The target is a PhoU domain-containing protein from Tupanvirus.

Target sequence: MSLNKIDLSNEAKLLLSEIFKNEPSKLEIIDKTTNFVLAVISMKKIIQYRNEIKKIIDIENSDNHPSIEAIEIMISIKNILEDLYSHLESIKESNLTKQERSYVKDNIDIIAQVVIVLAIDAIEDKSIINQDVLIKILTFVKVASVIDINMHVKRSFLLCCGSQK

Starting nanobody, numbered sequentially along the chain: QVQLVESGGGSAQPGGSLRLSCAVSGSNFSILKAGWFRQAPGKQRELVARILIVLGSTNYADSVKGRFTISRDNGWNTVYLQSNSLKPEDSAVYYCNVKVVGRTSYLQYDYWGQGTQVTVSS

Predicted complex (target, then binder):
């Protein structure tokens, strides 16, 4: 086990702070949301997403240059987010209270960012990661979670919560 | 490592009360979630109550709602289950469970106590 592995929890917080720097209400809940994610998302899922992110990083590094299509990276991130949202849907009926489901609905964008950052933190070999790749990944997550996927998940959770009277 | 010791079990009459305690010890972890499970002879282990630390939100099995209350002390050294209006069907071995995260690795672990017997006479 290498002791030169960086404690990316601090670096991860700095990255999240940069992504949400113009959204102070989200900055205030970074720690709360991180603890929520760790409580409800299994390590098996975090490791699954780590492995997918490693594939994205390997493609970016092995191509020598940004000839790797941004579309391929965006598709990979979208697939991760869709799996995450499907997973959150699958646990809401048996394990999450109405208050907890409301927290997911209201904060799905920062939840997505936290999950991806935790998956990046779980990469043991930090030498394969650079800052530009991390920012690119997190920027794609923010765009995808706010526009396309957030709208999809928001509709799904609204239908579920309305039907649980 | 994390260690859990349950206590407060024993015998009760129908309608009585027991307060179960789960002492949590160890270092280099943060508690994310704590819960109580129970297992009666010949039955599968079932969730009784759990609490998410970050929201303080609680969830209960339908069979205990309104009768049982999960709580914790301020320092998260002890998790409690206040079990009121006990019924014979509440008789079981009760297990404390915590989900923790390591402070340096975000690795998640589940720890279980050894169990404490609750017997409600019929």
């Amino acid at each position: 086990m290498s002791l030169n592995k960086i404690d990316l929890s601090n670096e991860a917080k700095l990255l999240l702070s940069e992504i949400f720097k113009n959204e102070p209400s989200k900055l205030e809940i970074i720690d709360k949301t991180t603890n929520f994610v760790l409580a409800v998302i299994s390590m098996k899922k975090i490791i699954q997403y780590r492995n997918e992110i490693k594939k994205i990083i390997d493609i970016e590094n092995s191509d020598n240059h940004p000839s790797i299509e941004a579309i391929e990276i965006m598709i990979s991130i979208k697939n991760i987010l869709e799996d995450l949202y499907s997973h959150l849907e699958s646990i809401k009926e048996s394990n999450l209270t109405k208050q907890e489901r409301s927290y997911v609905k209201d904060n799905i964008d920062i939840i997505a960012q936290v999950v991806i950052v935790l998956a990046i933190d779980a990469i043991e070999d930090k030498s394969i990661i650079n800052q530009d790749v991390l920012i690119k990944i997190l920027t794609f997550v923010k765009v995808a979670s706010v526009i396309d996927i957030n709208m999809h998940v928001k509709r799904s959770f609204l239908l579920c919560c309305g039907s649980q009277k | 490592q994390v260690q859990l010791v349950e206590s407060g079990g024993g015998s009760a009459q129908p309608g009585g009360s027991l307060r179960l305690s789960c002492a949590v010890s160890g270092s280099n972890f943060s508690i994310l979630k704590a819960g109580w499970f129970r297992q009666a002879p010949g039955k599968q282990r079932e969730l009784v109550a759990r609490i998410l630390i970050v929201l303080g939100s609680t969830n209960y099995a339908d069979s205990v709602k309104g009768r049982f209350t999960i709580s914790r002390d301020n320092g998260w050294n002890t998790v409690y289950l206040q079990s009121n209006s006990l019924k014979p069907e509440d008789s079981a071995v009760y297990y404390c469970n915590v989900k923790v995260v390591g402070r340096t690795s975000y690795l998640q672990y589940d720890y279980w106590g050894q169990g404490t017997q609750v017997t409600v006479s019929s």

All structures here are predicted, and every effect on binding is a judgment computed from them rather than a measurement.

## Positions 31 and 102

What does I31L/G102S do to the starting nanobody?

It ranks far better and becomes the reference. In CDR1, I31 has no steady contact, while L31 grazes target L3, N4 and N35. Position 102 in CDR3 makes no lasting contact before or after. Elsewhere, binder S30 gains packing on target N4, L52 on V40 and Y106 on I6. The loops may be settling more closely against the target, but neither swap can be credited alone.

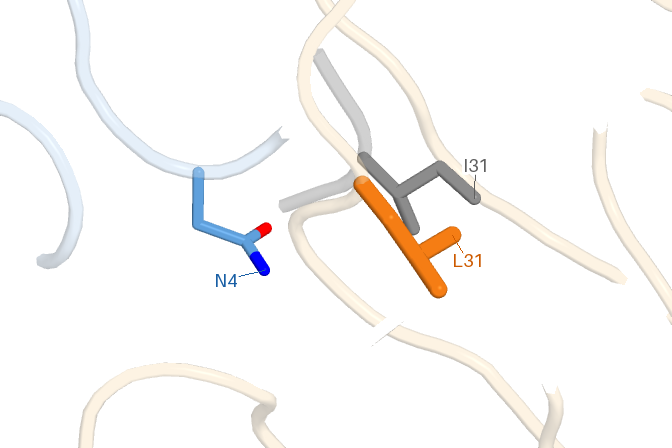
I31L near target N4, with the old side chain gray, the new one orange and target residues blue. Throughout, dashed lines are the polar contacts of just the one model drawn; the text goes by what most predictions agree on, which may be fewer bonds.

## Positions 52 and 99

How does L52I/K99L compare with that reference?

The pair is predicted to stabilize the complex, and both swaps are carried forward. In CDR2, I52 keeps the leucine's contacts with target F36 and E100 but gives up A39 and V40. In CDR3, K99 only brushes target L38, A39 and I41, whereas L99 rests against A39. A nonpolar side chain plausibly suits this hydrophobic patch better than a charged one, though the two swaps are not separated.

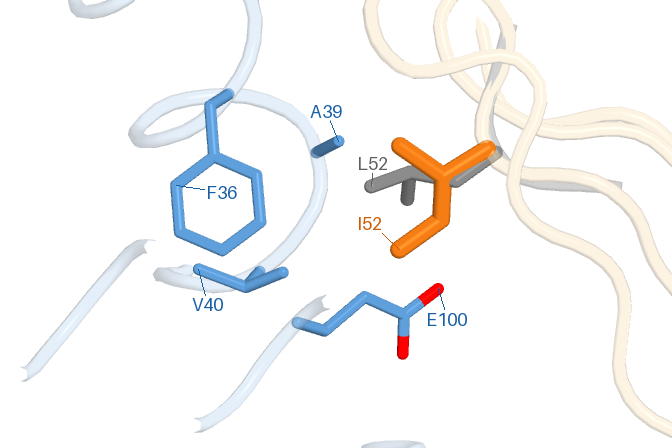
L52I with target F36, A39, V40 and E100.

## Position 101

What happens with V101A?

This candidate outperforms the reference in silico and replaces it. V101 in CDR3 packs against target I6 and L38, which alanine only skims. Nearby, binder R103 gains packing and a backbone-to-backbone hydrogen bond with target D7, while binder S30 loses a hydrogen bond to the backbone of K5. The smaller side chain may let CDR3 lie closer to the target's N-terminal loop.

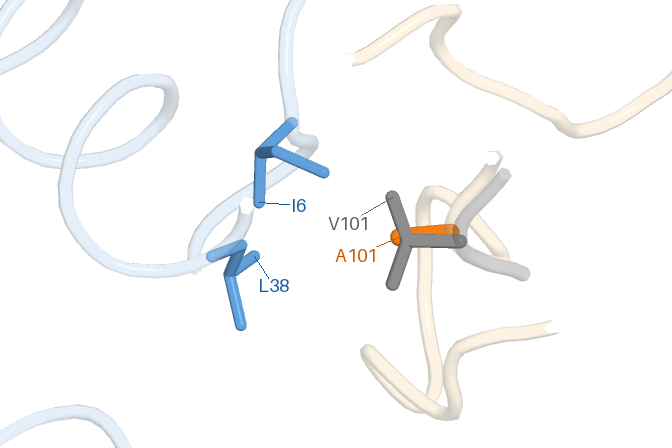
V101A with target I6 and L38.

## Position 54

How does V54D fare in CDR2?

It ranks about level with the reference, so valine stays. V54 lies against K32, N35 and F36 on a target helix. Aspartate keeps K32 and N35, loses F36 and adds a hydrogen bond to N35. The polar gain may offset the lost hydrophobic contact.

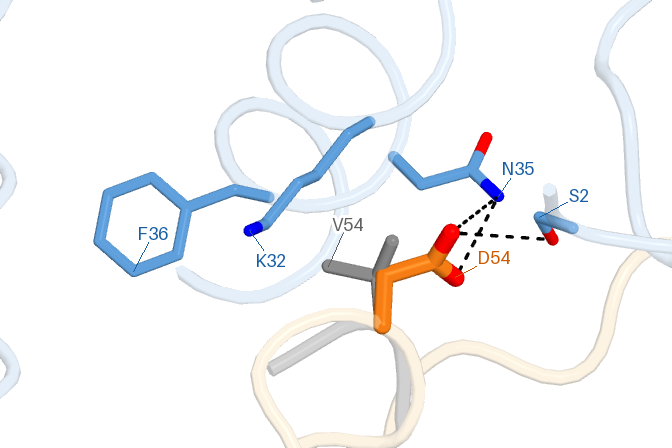
V54D with target S2, K32, N35 and F36.

## Positions 31 and 59

Does L31V/N59H change the ranking?

Not appreciably, and the reference stands. The shorter V31 gives up leucine's packing on target L3 and only grazes N4. In CDR2, H59 leans on target T97 just as asparagine does. Binder R103 also loses its packing on target D7, so these lost contacts appear dispensable in this combination.

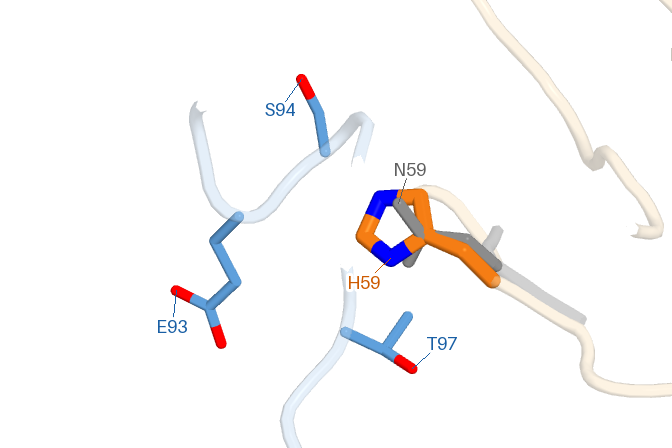
N59H with target E93, S94 and T97.

## Positions 31 and 106

What comes of L31N/Y106L?

It ranks far worse and is dropped. In CDR3, Y106 nestles among target I6, L8, L38, M43, L118 and D121, and hydrogen-bonds to D121. The pose shifts, putting L106 against target I47, R50 and A122, while N31 moves from target L3 to N35 and L38. Binder R103 picks up target L38, but binder S30 loses N4 and I6, and L32 loses N35. Leucine may fill the ring's site poorly, although the polar swap at 31 could also be responsible.

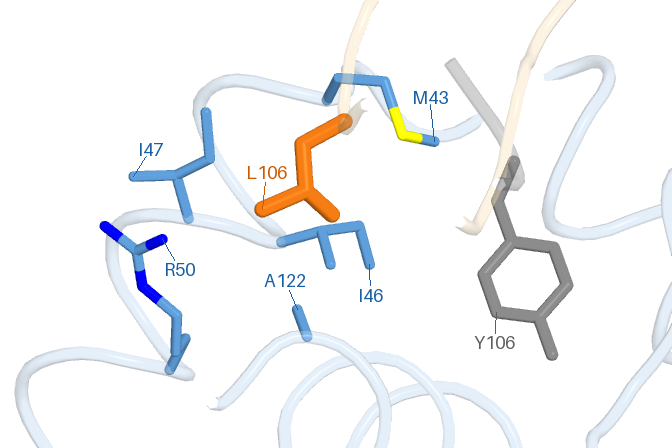
Y106L, with the old binder laid onto the new pose, beside target M43, I46, I47, R50 and A122.

## Position 57

What is the effect of S57K?

It is predicted to destabilize the complex severely, so serine remains. S57 in CDR2 sits against target Q99 and E100 and hydrogen-bonds to E100. With lysine, no reliable binding arrangement emerges. A positive charge might seem suited to glutamate, but binder R50 already forms a salt bridge with E100, and a long side chain probably cannot fit where the small hydroxyl does.

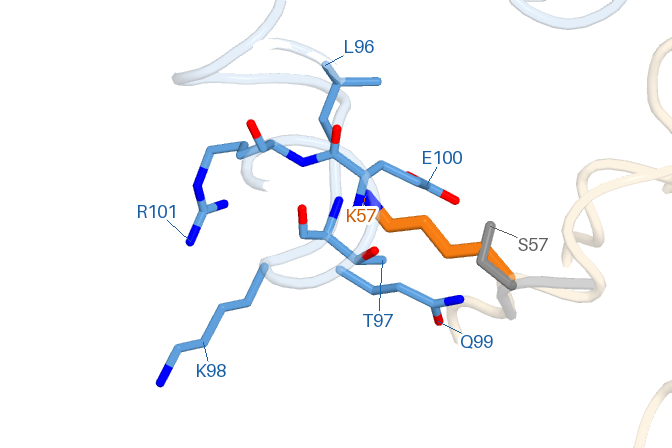
S57K laid onto the earlier design's pose, with target L96, T97, K98, Q99, E100 and R101.

## Position 59

Does N59L make a difference?

The ranking hardly moves, and the swap is not kept. Leucine packs against T97 in a target loop, as asparagine and histidine do. This contact seems to depend little on whether the side chain is polar.

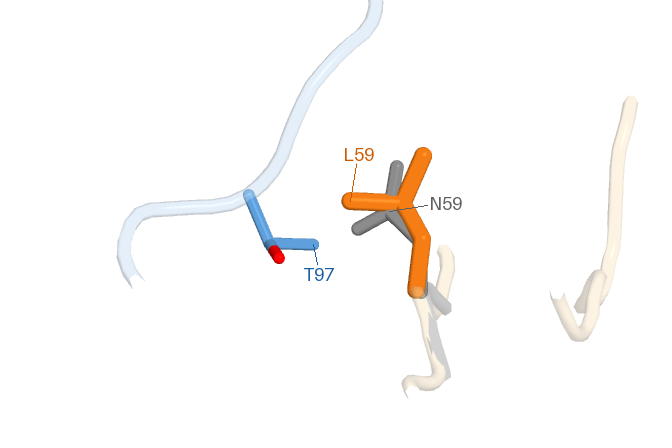
N59L with target T97.

## Position 55

How does the complex respond to L55Y?

The candidate underperforms by a wide margin in silico, and leucine is retained. L55 in CDR2 fits against target F36, E100 and Y103. Tyrosine keeps these and reaches K32, but the pose shifts. Binder L32 loses target N35, V54 loses F36, and R103 loses its backbone pairing with D7. The ring is probably too bulky for this spot between helices and displaces the rest of the binder.

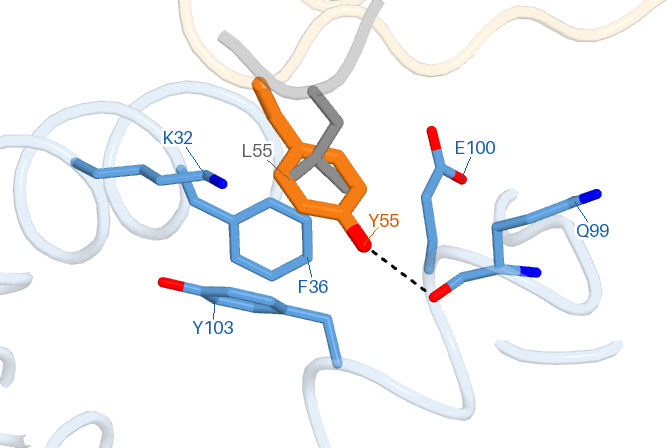
L55Y with target K32, F36, Q99, E100 and Y103.

## Positions 31 and 104

Where does L31I/T104V rank?

It comes out roughly even with the reference, which is unchanged. I31 loses the contact with target L3, and V104 in CDR3 loses threonine's faint touch on D7. Binder S30, A101 and L107 gain packing on target K5, I6 and M43 respectively. Meanwhile, binder R103 loses its packing and backbone pairing with D7, and Y106 its hydrogen bond to D121. These changes may balance out, and the return to isoleucine cautions against crediting the earlier large gain to L31 alone.

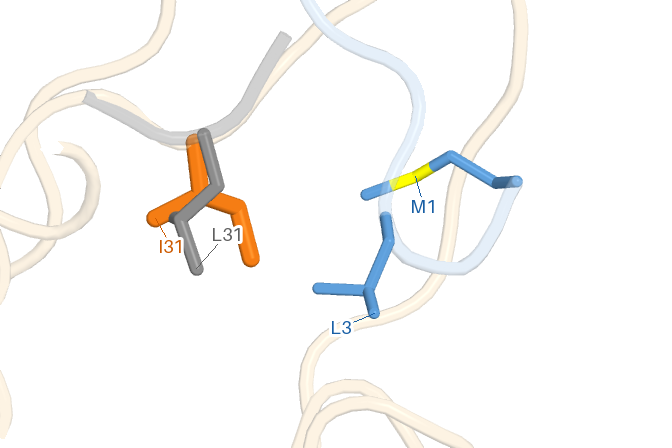
L31I with target M1 and L3.

## Position 106

What does Y106F do?

It leaves the predicted stability essentially unchanged, and tyrosine stays. Phenylalanine still packs on target I6, L38, M43 and L118, but loses L8 and D121, including the hydrogen bond. Binder framework residue N77 gains a hydrogen bond to target N4. The ring's fit into this hydrophobic site appears to matter more than the hydroxyl.

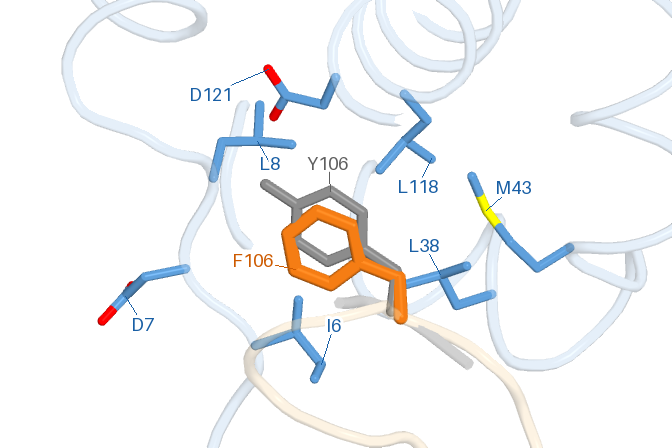
Y106F with target I6, D7, L8, L38, M43, L118 and D121.

## Positions 55 and 105

How does L55S/S105M perform?

It ranks much worse than the reference and is set aside. The nanobody adopts a different pose, with S55 against target A122 instead of F36, E100 and Y103. In CDR3, S105 brushes target M43, while M105 finds no steady partner. Losing leucine's hydrophobic bulk could unseat CDR2, but a contribution from methionine cannot be excluded.

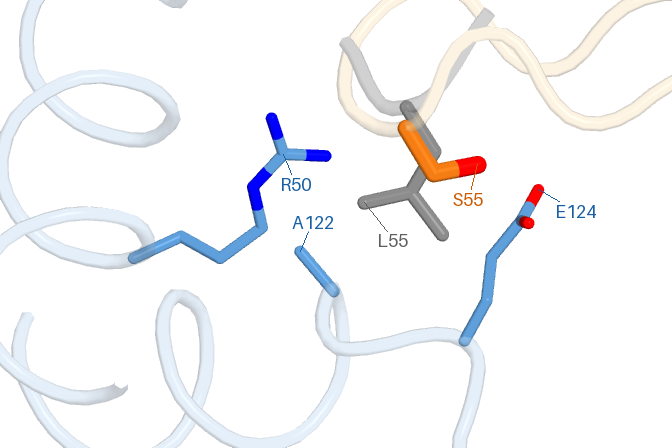
L55S, with the old binder laid onto the new pose, beside target R50, A122 and E124.

## Position 29

What follows from F29D in CDR1?

It ranks neither clearly better nor worse, so phenylalanine is kept. F29 rests on target L3, whereas aspartate only skims N4. Exchanging a ring for a charge with so little effect suggests that this contact near the target's N-terminus carries little weight.

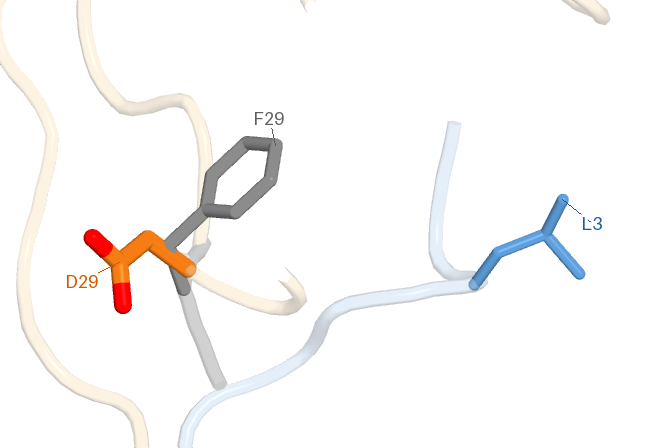
F29D with target L3.

## Position 33

How does K33A affect the complex?

It is predicted to be strongly destabilizing and is not adopted. K33 in CDR1 makes only glancing contact with target A39. The candidate takes a different pose, in which A33 grazes target L3. The contacts do not explain so large an effect, though lysine might help shape the binder's own loops.

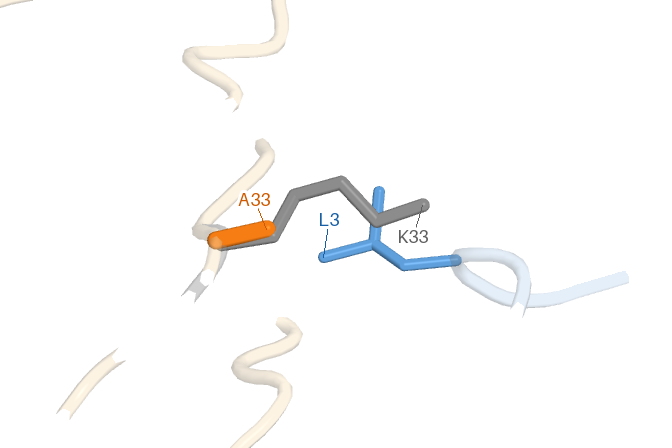
K33A, with the old binder laid onto the new pose, beside target L3.

## Positions 30 and 32

What is the outcome of S30Y/L32W in CDR1?

The pair falls far below the reference in silico and is discarded. S30 hydrogen-bonds to target N35 and the backbone of N4, and packs on I6. L32 lies against target N35, L38 and A39. With both rings in place, the prediction settles on no dependable pose. Crowding of this close-fitting stretch is a likely cause, and either swap could be behind it.

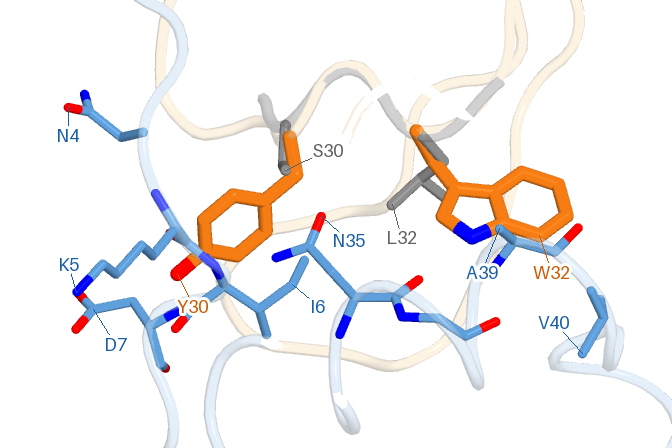
S30Y/L32W laid onto the earlier design's pose, with target N4, K5, I6, D7, N35, F36, A39 and V40.

## Positions 52 and 107

Does I52L/L107D alter the result?

It ranks on a par with the reference, and neither swap is kept. L52 retains target F36 and E100 and regains A39. In CDR3, D107 grazes target M43 much as leucine does. The tolerance for leucine at 52 hints that K99L drove the earlier paired gain, although L107D clouds the comparison.

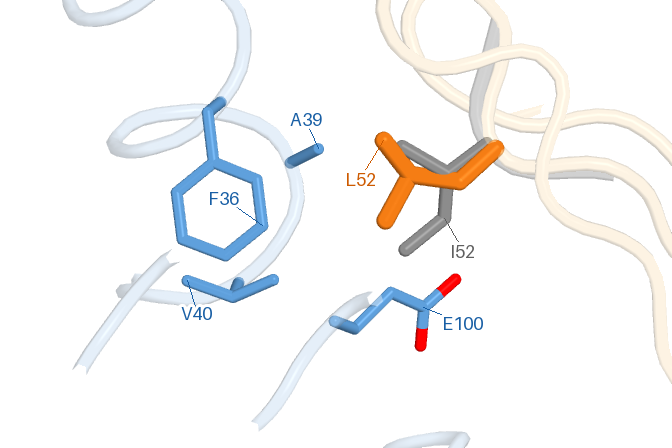
I52L with target F36, A39, V40 and E100.

## The best design

The best design carries I31L/L52I/K99L/V101A/G102S. It ranks far better than the start, and its interface is predicted with confidence.

Its sequence: QVQLVESGGGSAQPGGSLRLSCAVSGSNFSLLKAGWFRQAPGKQRELVARIIIVLGSTNYADSVKGRFTISRDNGWNTVYLQSNSLKPEDSAVYYCNVLVASRTSYLQYDYWGQGTQVTVSS

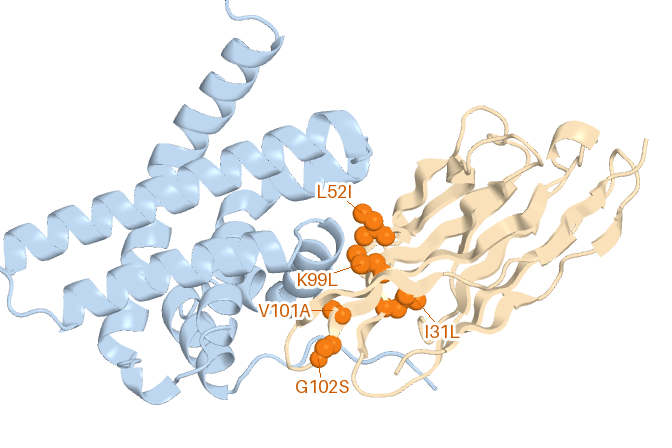
The whole final complex, with the target pale blue, the binder pale orange and side chains that differ from the start as orange spheres.

## What this target wants from a binder

In CDR3, the predictions favor an aromatic ring at 106, either tyrosine or phenylalanine, against target I6, L38, M43 and L118. They prefer alanine to valine at 101, with binder R103 pairing with the backbone of target D7 and forming a salt bridge with its side chain. A nonpolar residue at 99 appears to suit target A39. Binder Q108 hydrogen-bonds to the backbone of target L38, I41 and M43, though it is never varied.

In CDR2, they favor leucine at 55 against target F36 and Y103, leucine or isoleucine at 52, and a small serine at 57 bonding to target E100 alongside the salt bridge from binder R50. In CDR1, they favor keeping S30 and L32 against the target's N35 helix, and retaining K33 despite its slight contact.

Binder positions 29, 54, 59, 104 and 107 accept the swaps tried without benefit, and 31 accepts leucine, isoleucine or valine. The predictions argue against L55Y, S57K and K33A individually, and against L31N/Y106L, L55S/S105M and S30Y/L32W as pairs. Overall, they favor preserving the fit of the closely packed side chains over adding bulk.